# Shaping a Minibinder for SdhE

The target is the FAD assembly factor SdhE from Acetobacter.

Target sequence: MQDNFTASSPSSSSSASGVAEDNLAARRRRLKFRANHRGTFETDILIGGFVEANADTMTAEELTDMENILEMPDPELTDWLFGRLPLPEEKATPMLRRMVEDSRIRRGG

Starting binder sequence: SEIERRIKEVEEMIDRLKKLIEKIRAVIRKGVPPDEDVRRYFRKLAEIFGEPPPYEEGLKVLSKIVDGLFEQELKLLAELAAQ

Structure prediction before any mutation:
């Protein structure tokens, strides 16, 4: 008897945890796309670069934080990421603070 | 299942459209002449808008379409989880 299986149906072997992992994988793929397709070269580099480097290790909570950040208008995000304006406390989330600090480091200060 | 088949179709469409996005980016950023896929897409946009939009606007429209397909995929995954 071959195992040939069979192999077959790994996609059909989705347990509840496998479906949850498929959902997270889809969320990460969407996040990477959104971050890399914001419409300017500068935002694609800063925001896309951060998301590409970090999305695969973000928790579900961190993904939600990042998804919400990407709903913000690009002029506001770029002002914070380029250091033109300080990050307002009422908008700061853990992920947004990480992203602003990463941008500062990658720009070389 | 039927939901899984639809997920695969959505993923395949996303992949095709992402390739089209990269072609339009090459036109904008590198000055590469548009190929037939890019020209066909902009002809469709011209039918919708009455004239072909600038490449940058056509790219924005396409990016929104792809993001909508990602959203559709997530909804299908949620439906699959509810089975």
């Amino acid at each position: 008897m071959q195992d040939n299986f069979t192999a077959s149906s790994p996609s059909s072997s989705s347990s509840a945890s496998g479906v949850a992992e498929d959902n997270l994988a889809a969320r990460r793929r969407r996040l990477k796309f959104r971050a890399n397709h914001r419409g300017t070269f500068e935002t694609d580099i800063l925001i896309g670069g951060f998301v590409e480097a970090n999305a695969d290790t973000m928790t579900a909570e961190e993904l939600t934080d990042m998804e919400n950040i990407l709903e913000m208008p690009d002029p506001e995000l770029t002002d914070w990421l380029f250091g033109r304006l300080p990050l307002p406390e009422e908008k700061a989330t853990p992920m947004l603070r990480r992203m602003v600090e990463d941008s500062r480091i990658r720009r070389g200060g | 299942s039927e939901i899984e088949r639809r997920i695969k179709e959505v993923e395949e469409m996303i992949d095709r459209l992402k390739k089209l996005i990269e072609k339009i980016r090459a036109v904008i950023r590198k000055g590469v002449p548009p190929d037939e896929d890019v020209r066909r897409y902009f002809r469709k946009l011209a039918e919708i808008f009455g004239e072909p939009p600038p490449y940058e606007e056509g790219l924005k429209v396409l990016s929104k379409i792809v993001d909508g397909l990602f959203e559709q995929e997530l909804k299908l995954l949620a439906e699959l989880a509810a089975q």

Every structure and binding outcome here is a computed prediction, not a measurement.

## The patch around target Phe33

Trial 1. Consider p.Ser63Tyr, in helix 3 of the binder. Is it worth making?

Result: Probably, yes. A gain in binding is predicted. Binder Ser63 rests against target Phe33, whereas the tyrosine reaches target His37. A ring offers histidine a broad surface, which may outweigh the loss of a hydrogen bond from binder Arg25 to the backbone of target Asn36. This variant becomes the template, the best design so far, on which new changes are made and judged.

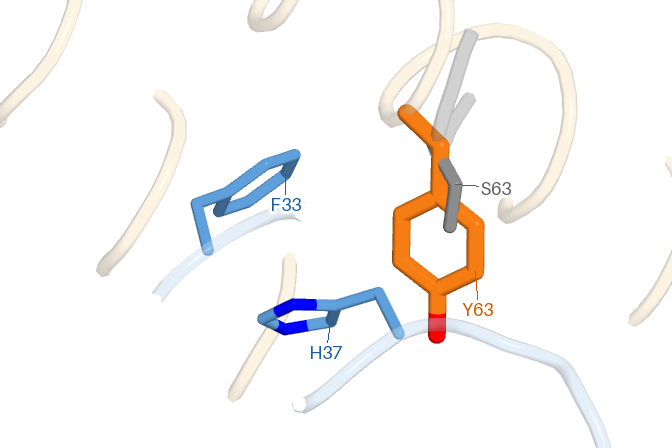
The change p.Ser63Tyr beside target Phe33 and His37, with the old side chain gray, the new one orange and target residues blue. Only one of the repeated predictions is pictured each time, with dashes for its possible hydrogen bonds; only those that persist from model to model count as bonds in the text.

Trial 2. Is binding to the target preserved in the p.Val66Ile variant?

Result: No, predicted binding falls sharply. Valine and isoleucine both touch target Phe33 from helix 3, and binder Tyr63 now meets that ring too. One extra carbon might crowd the neighborhood in this template, but the contacts do not explain so large a loss. Val66 stays.

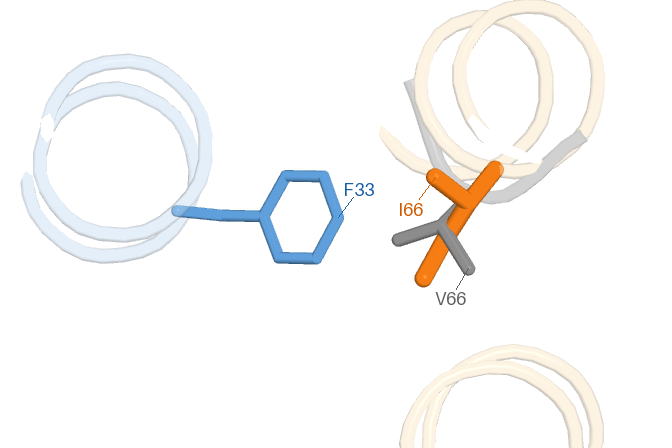
The change p.Val66Ile next to target Phe33.

## Helix 1 and its partners along helix 3

Trial 3. True or false: together, p.Glu11Pro, p.Arg25Pro and p.Leu77Ile make a weaker binder.

Result: True, it is predicted to be weaker. Binder Glu11 and Arg25 lose their salt bridges to target Arg29 and Asp44, respectively, and neither proline makes a lasting contact. Ile77 keeps the leucine's contact with target Asp22 and adds Asn23. Proline lacks the backbone hydrogen that holds a helix together, so helix 1 may also suffer, though no single change can be blamed. None is kept.

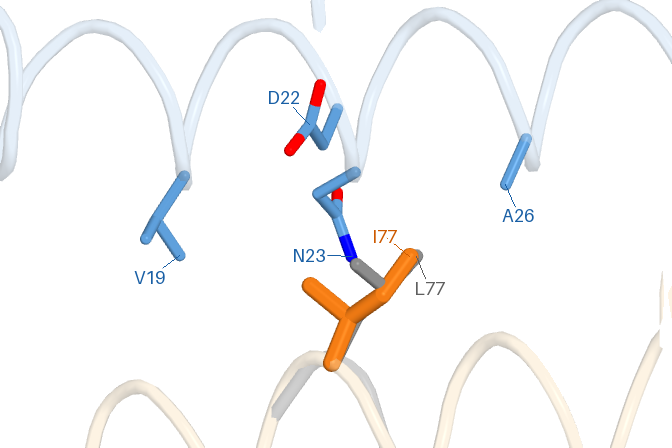
The change p.Leu77Ile among target Val19, Asp22, Asn23 and Ala26.

Trial 4. Does combining p.Lys18Arg, p.Lys19Gln and p.Leu77Phe weaken or strengthen binding?

Result: It weakens predicted binding. Binder residue 18 lies against target Phe33 as either lysine or arginine, and residue 19 has no stable target partner in either form. Phe77 spreads beyond target Asp22 to Asn23 and Ala26. Touching more residues need not mean fitting better, although this trial cannot separate the three changes. The template stands.

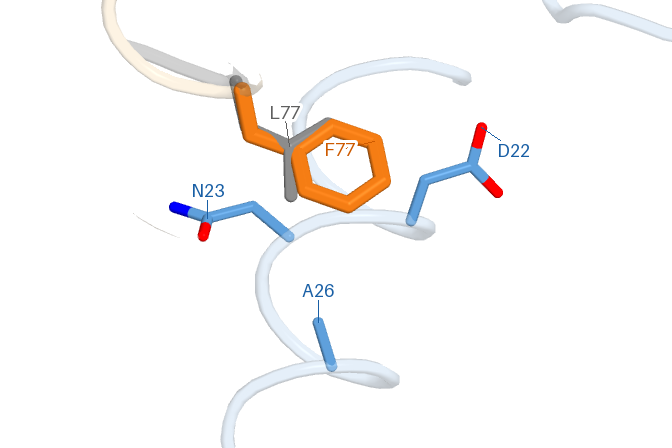
The change p.Leu77Phe with target Asp22, Asn23 and Ala26.

Trial 5. How is binding affected by p.Glu4Lys, p.Lys18Glu and p.Ile21Tyr together?

Result: Positively, in the prediction, and all three enter the template. Binder Glu4 only grazes target Ser12, while Lys4 hydrogen-bonds to Ser14. Glu18 retains the lysine's contact with target Phe33, and its reversed charge allows a salt bridge to target Arg29. Residue 21 trades target Phe33 for His37.

Elsewhere, binder Glu22 gains a hydrogen bond to target His37, Arg25 recovers its bond to the target Asn36 backbone, and Tyr63 meets target Phe33. Binder Glu11 and Glu73 lose their bridges to target Arg29. Enclosing the histidine more fully plausibly helps, but the credit belongs to the set.

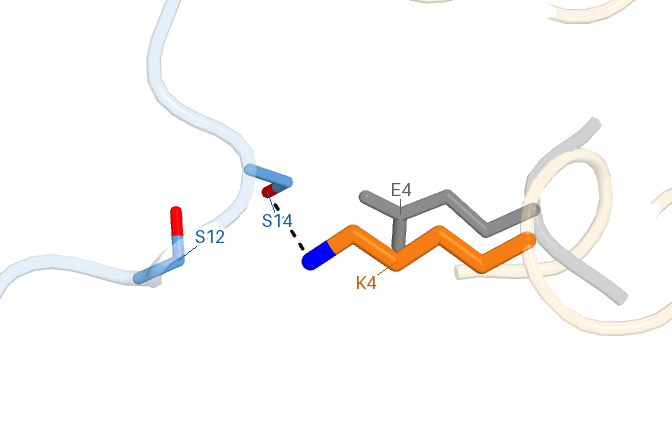
The change p.Glu4Lys near target Ser12 and Ser14.

Trial 6. Suppose we make p.Glu11Phe, p.Glu18Phe and p.Phe70Trp. Is that worthwhile?

Result: Probably not; binding is predicted to fall steeply. Phe11 covers target Ser9, Pro10 and Arg29, where glutamate only skims the arginine. Phe18 keeps target Phe33, Trp70 keeps target Arg29, Arg30 and Phe33, and both add target Phe5. However, binder residues 15 and 18 lose salt bridges to target Arg29, while Glu73 regains one. Three bulkier side chains may overfill this charged area. All are discarded.

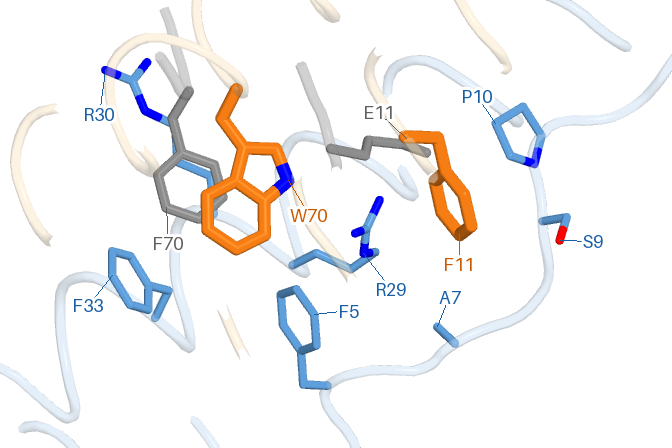
The changes p.Phe70Trp and p.Glu11Phe with target Phe5, Ser9, Pro10, Arg29, Arg30 and Phe33.

Trial 7. Is binding preserved when p.Val66Ile is made on the present template?

Result: Yes, predicted binding is essentially preserved. Either side chain again sits against target Phe33. Only binder positions 4, 18 and 21 differ from trial 2, so those changes apparently make isoleucine tolerable, perhaps by rearranging the packing around that ring. A substitution's cost can depend on its surroundings. With nothing gained, valine remains.

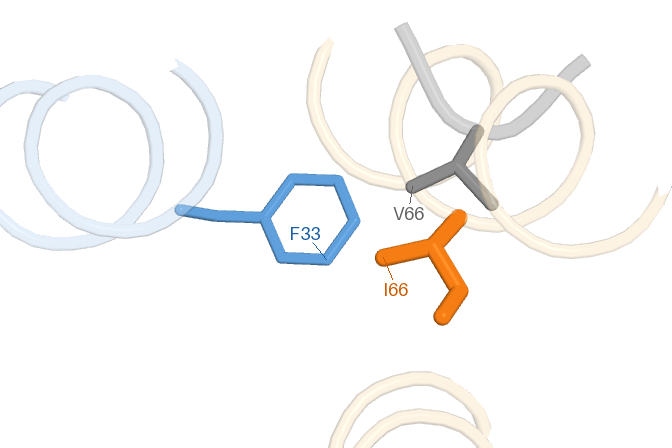
The change p.Val66Ile and target Phe33.

## Around target Asp22, Ala26 and Arg29

Trial 8. True or false: p.Glu73Leu weakens the binder's hold on the target.

Result: False; its computed binding barely shifts. Both glutamate and leucine lean on target Ala26. Glu73 has no salt bridge to the target in this template, so leucine presumably just replaces the contact made by the glutamate's carbon stem. The template keeps Glu73.

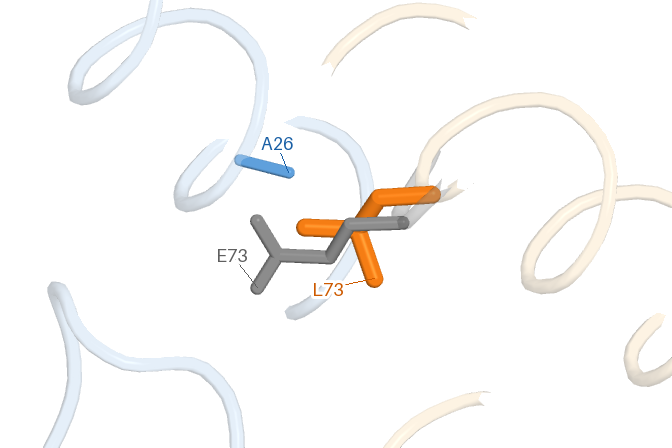
The change p.Glu73Leu beside target Ala26.

Trial 9. Does p.Glu11Met weaken or strengthen binding to the target?

Result: It strengthens predicted binding, and Met11 is carried forward. Like the glutamate, methionine only brushes target Arg29. What shifts is that arginine's choice of partner: it gives up salt bridges with binder Asp15 and Glu18 and forms one with Glu73. Removing a negative charge from helix 1 may let it settle more favorably against helix 3, an indirect benefit.

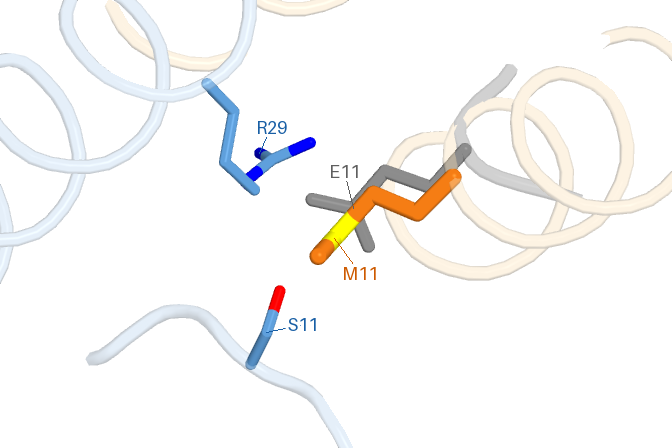
The change p.Glu11Met near target Ser11 and Arg29.

Trial 10. How is binding affected by p.Leu77Phe alone?

Result: Negatively, according to the prediction. As in trial 4, the ring adds target Asn23 and Ala26 to the leucine's contact with Asp22, but now the loss can be assigned to this one change. A rigid aromatic group seems to suit this partly polar surface less well than leucine, which is retained.

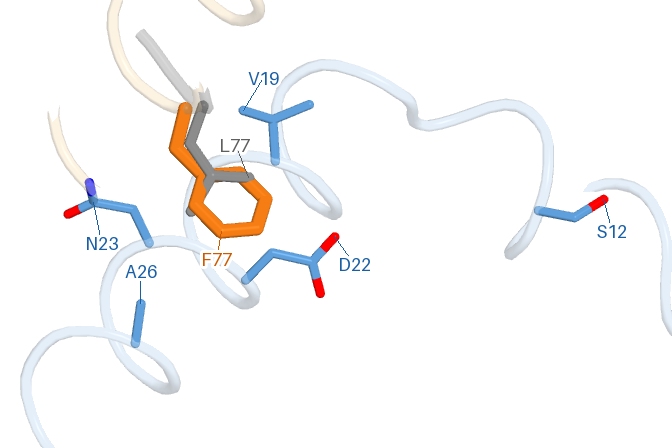
The change p.Leu77Phe among target Val19, Asp22, Asn23 and Ala26.

Trial 11. What about p.Met11Asp? Would it pay off?

Result: Probably not; binding is expected to drop. Aspartate turns the methionine's glancing contact with target Arg29 into a salt bridge, but binder Glu73 loses both its own bridge to that arginine and its contact with target Ala26. This fits the reading of trial 9: an acid at position 11 may draw the arginine away from a more useful partner. Met11 stays.

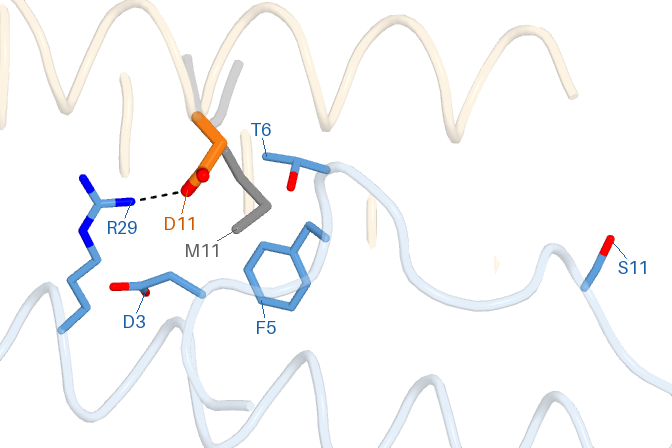
The change p.Met11Asp with target Asp3, Phe5, Thr6, Ser11 and Arg29.

## The target's serine-rich loop and His37

Trial 12. Does the p.Lys4Asn variant preserve binding?

Result: Yes, modelled binding is much the same. Binder Lys4 lies against target Ser14, while the shorter asparagine finds no regular partner. Losing this contact with a probably flexible loop seems to cost little. The template is unchanged.

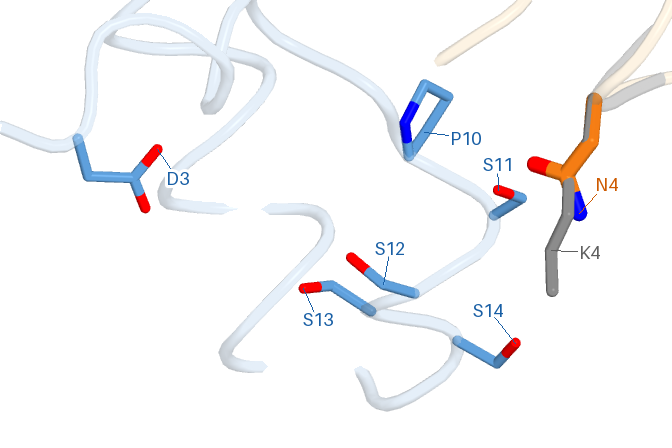
The change p.Lys4Asn near target Ser11, Ser12, Ser13 and Ser14.

Trial 13. True or false: the combination of p.Met11Ser, p.Tyr21Asn and p.Val66Phe gives a weaker binder.

Result: True, and the predicted loss is large. In the template, Met11 skims target Arg29, Tyr21 rests on target His37 and Val66 meets target Phe33. The variant cannot be placed reliably on the target, so its contacts are unknown. Removing one ring beside His37 while forcing another in beside Phe33 could spoil the fit, but that is conjecture. The set is dropped.

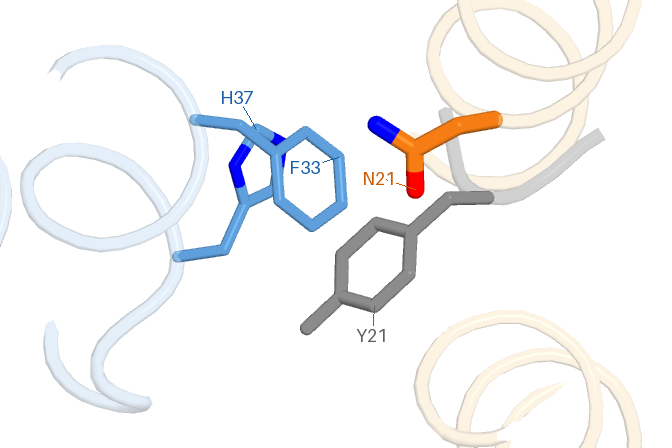
The change p.Tyr21Asn with target Phe33 and His37.

Trial 14. Does p.Lys4Tyr strengthen binding or weaken it?

Result: Neither; predicted binding is steady. Tyrosine maintains the contact with target Ser14 and adds a hydrogen bond to the backbone of Ser13. Such a bond may simply replace one the loop would make with water, bringing little net benefit. Lys4 remains.

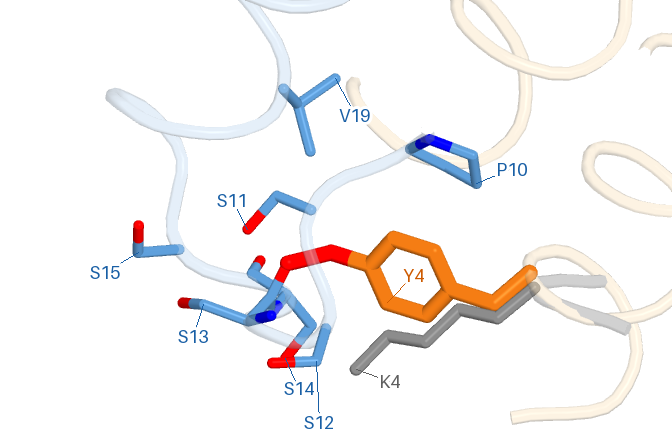
The change p.Lys4Tyr alongside target Ser12, Ser13, Ser14 and Val19.

Trial 15. How does binding respond to p.Glu9Ile?

Result: Hardly at all, in the model. Neither side chain at this helix 1 position engages the target consistently, so the added hydrophobic surface presumably has nothing to bury itself against. The change is not adopted.

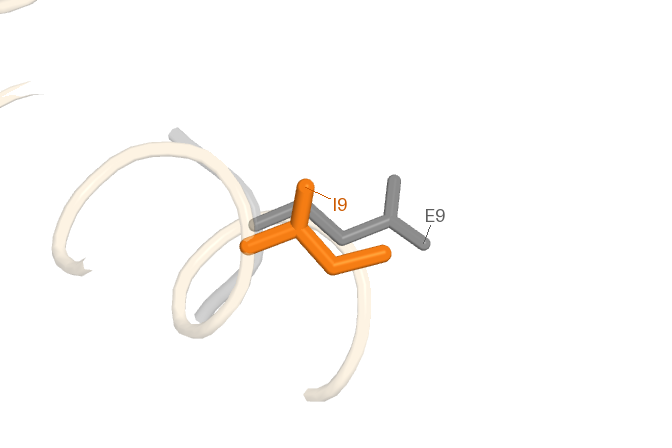
The change p.Glu9Ile, with no target residue close enough to be drawn.

Trial 16. Now consider p.Tyr63Phe. Is it worth it?

Result: Not for binding; no real difference is expected. Both rings contact target Phe33, Arg34 and His37, and binder Asp67 picks up a contact with Arg34 in the variant. Since the hydroxyl is dispensable, the ring probably accounts for the gain in trial 1. The template retains tyrosine.

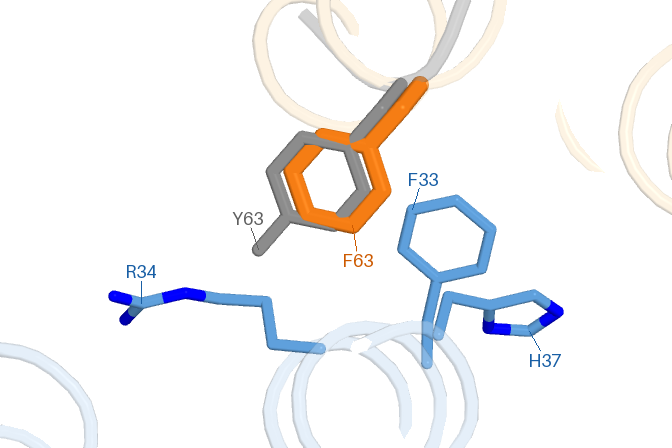
The change p.Tyr63Phe against target Phe33, Arg34 and His37.

Trial 17. Is binding preserved with p.Lys4Glu, which restores the starting residue?

Result: Yes, it is predicted to hold about level. The contact with target Ser14 gives way to a faint one with Ser13. Even reversing the charge matters little, which suggests that the gain in trial 5 comes mainly from binder position 18, position 21 or both. Lys4 is left in place.

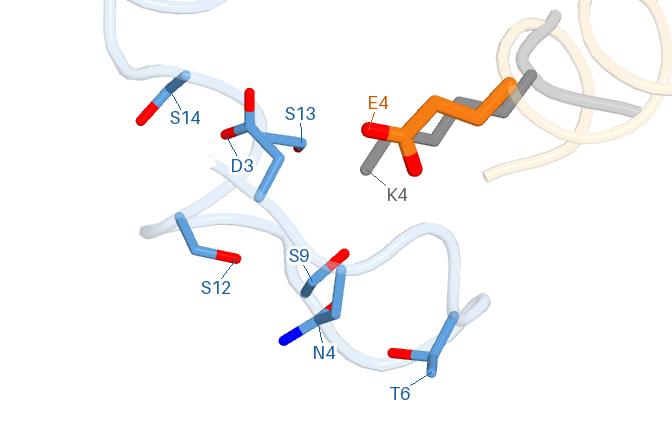
The change p.Lys4Glu near target Ser9, Ser12, Ser13 and Ser14.

## Facing target Arg30

Trial 18. True or false: p.Phe70Trp on its own makes the binder weaker.

Result: True, it is predicted to be far weaker. Binder Phe70 spans target Arg29, Arg30 and Phe33. Tryptophan keeps the arginines but exchanges Phe33 for Ala26. Binder Glu71 loses its salt bridge to target Arg30, and Glu73 loses both target Ala26 and Arg29, the latter pairing with binder Asp15 and Glu18 instead. Trp70 still touches Phe33 in trial 6, which also fares badly, so excess bulk is a likelier common cause than that one lost contact. Phe70 is kept.

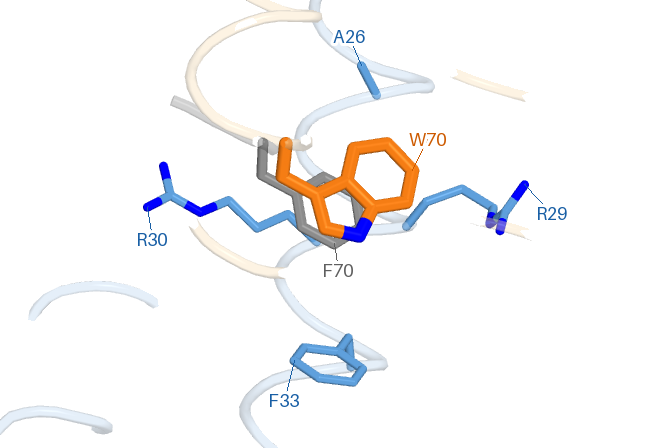
The change p.Phe70Trp among target Ala26, Arg29, Arg30 and Phe33.

Trial 19. Does p.Asp67Pro weaken or strengthen binding?

Result: It greatly weakens predicted binding. Binder Asp67 forms a salt bridge with target Arg30, while the proline variant yields no trustworthy arrangement of the complex. Proline removes the charge and may also distort helix 3 in the middle of its binding face, and this trial cannot tell those effects apart. Asp67 stays.

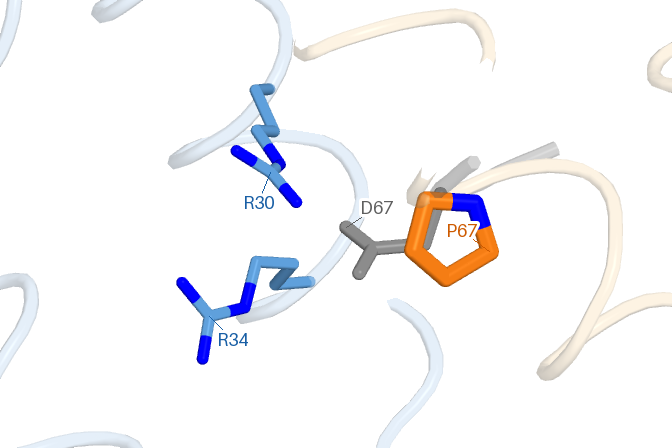
The change p.Asp67Pro, laid onto the template's pose, with target Arg30 and Arg34.

## The interface as a whole

The best design is the template established in trial 9. It carries p.Glu4Lys, p.Glu11Met, p.Lys18Glu, p.Ile21Tyr and p.Ser63Tyr, has a confidently modelled interface, and is predicted to bind far better than the starting binder.

Final binder sequence: SEIKRRIKEVMEMIDRLEKLYEKIRAVIRKGVPPDEDVRRYFRKLAEIFGEPPPYEEGLKVLYKIVDGLFEQELKLLAELAAQ

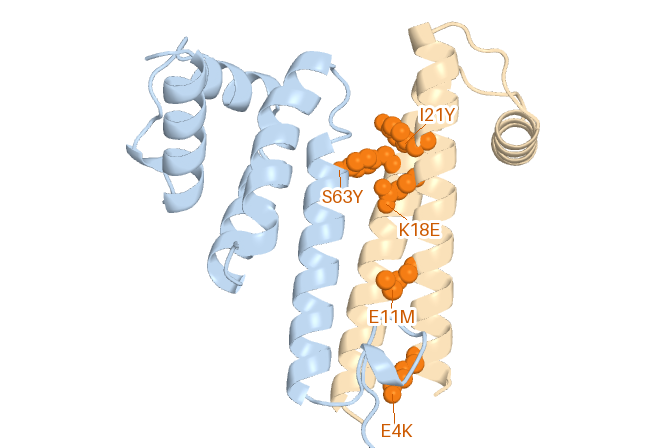
The whole final complex, with the target pale blue, the binder pale orange and side chains that differ from the start as orange spheres.

What, then, does SdhE want from a binder? The predictions favor closely fitted packing around target Phe33 and His37: tyrosine or phenylalanine at binder position 63, compact valine at 66 and phenylalanine at 70. Binder Glu18 and Tyr21 complete this patch, though they are supported only as part of a group.

Around it, the favored design pairs opposite charges. Binder Asp67 and Glu71 meet target Arg30, binder Glu73 meets target Arg29, and the binder's own Arg29 meets target Asp44. Binder Glu22 and Arg25 supply hydrogen bonds, while Leu74, Leu77 and Leu80 lie along the target helix from Val19 to Arg27. Several of these residues are never varied alone, so their individual worth is uncertain. At binder position 11, methionine is preferred to either acid, whereas positions 4 and 9 tolerate the substitutions tried.

The predictions argue against tryptophan at 70, phenylalanine at 77 and proline within the contacting helices, and they make enlarging residue 66 a risk. They favor side chains that fit while leaving their neighbors' interactions intact over those that merely touch more of the target.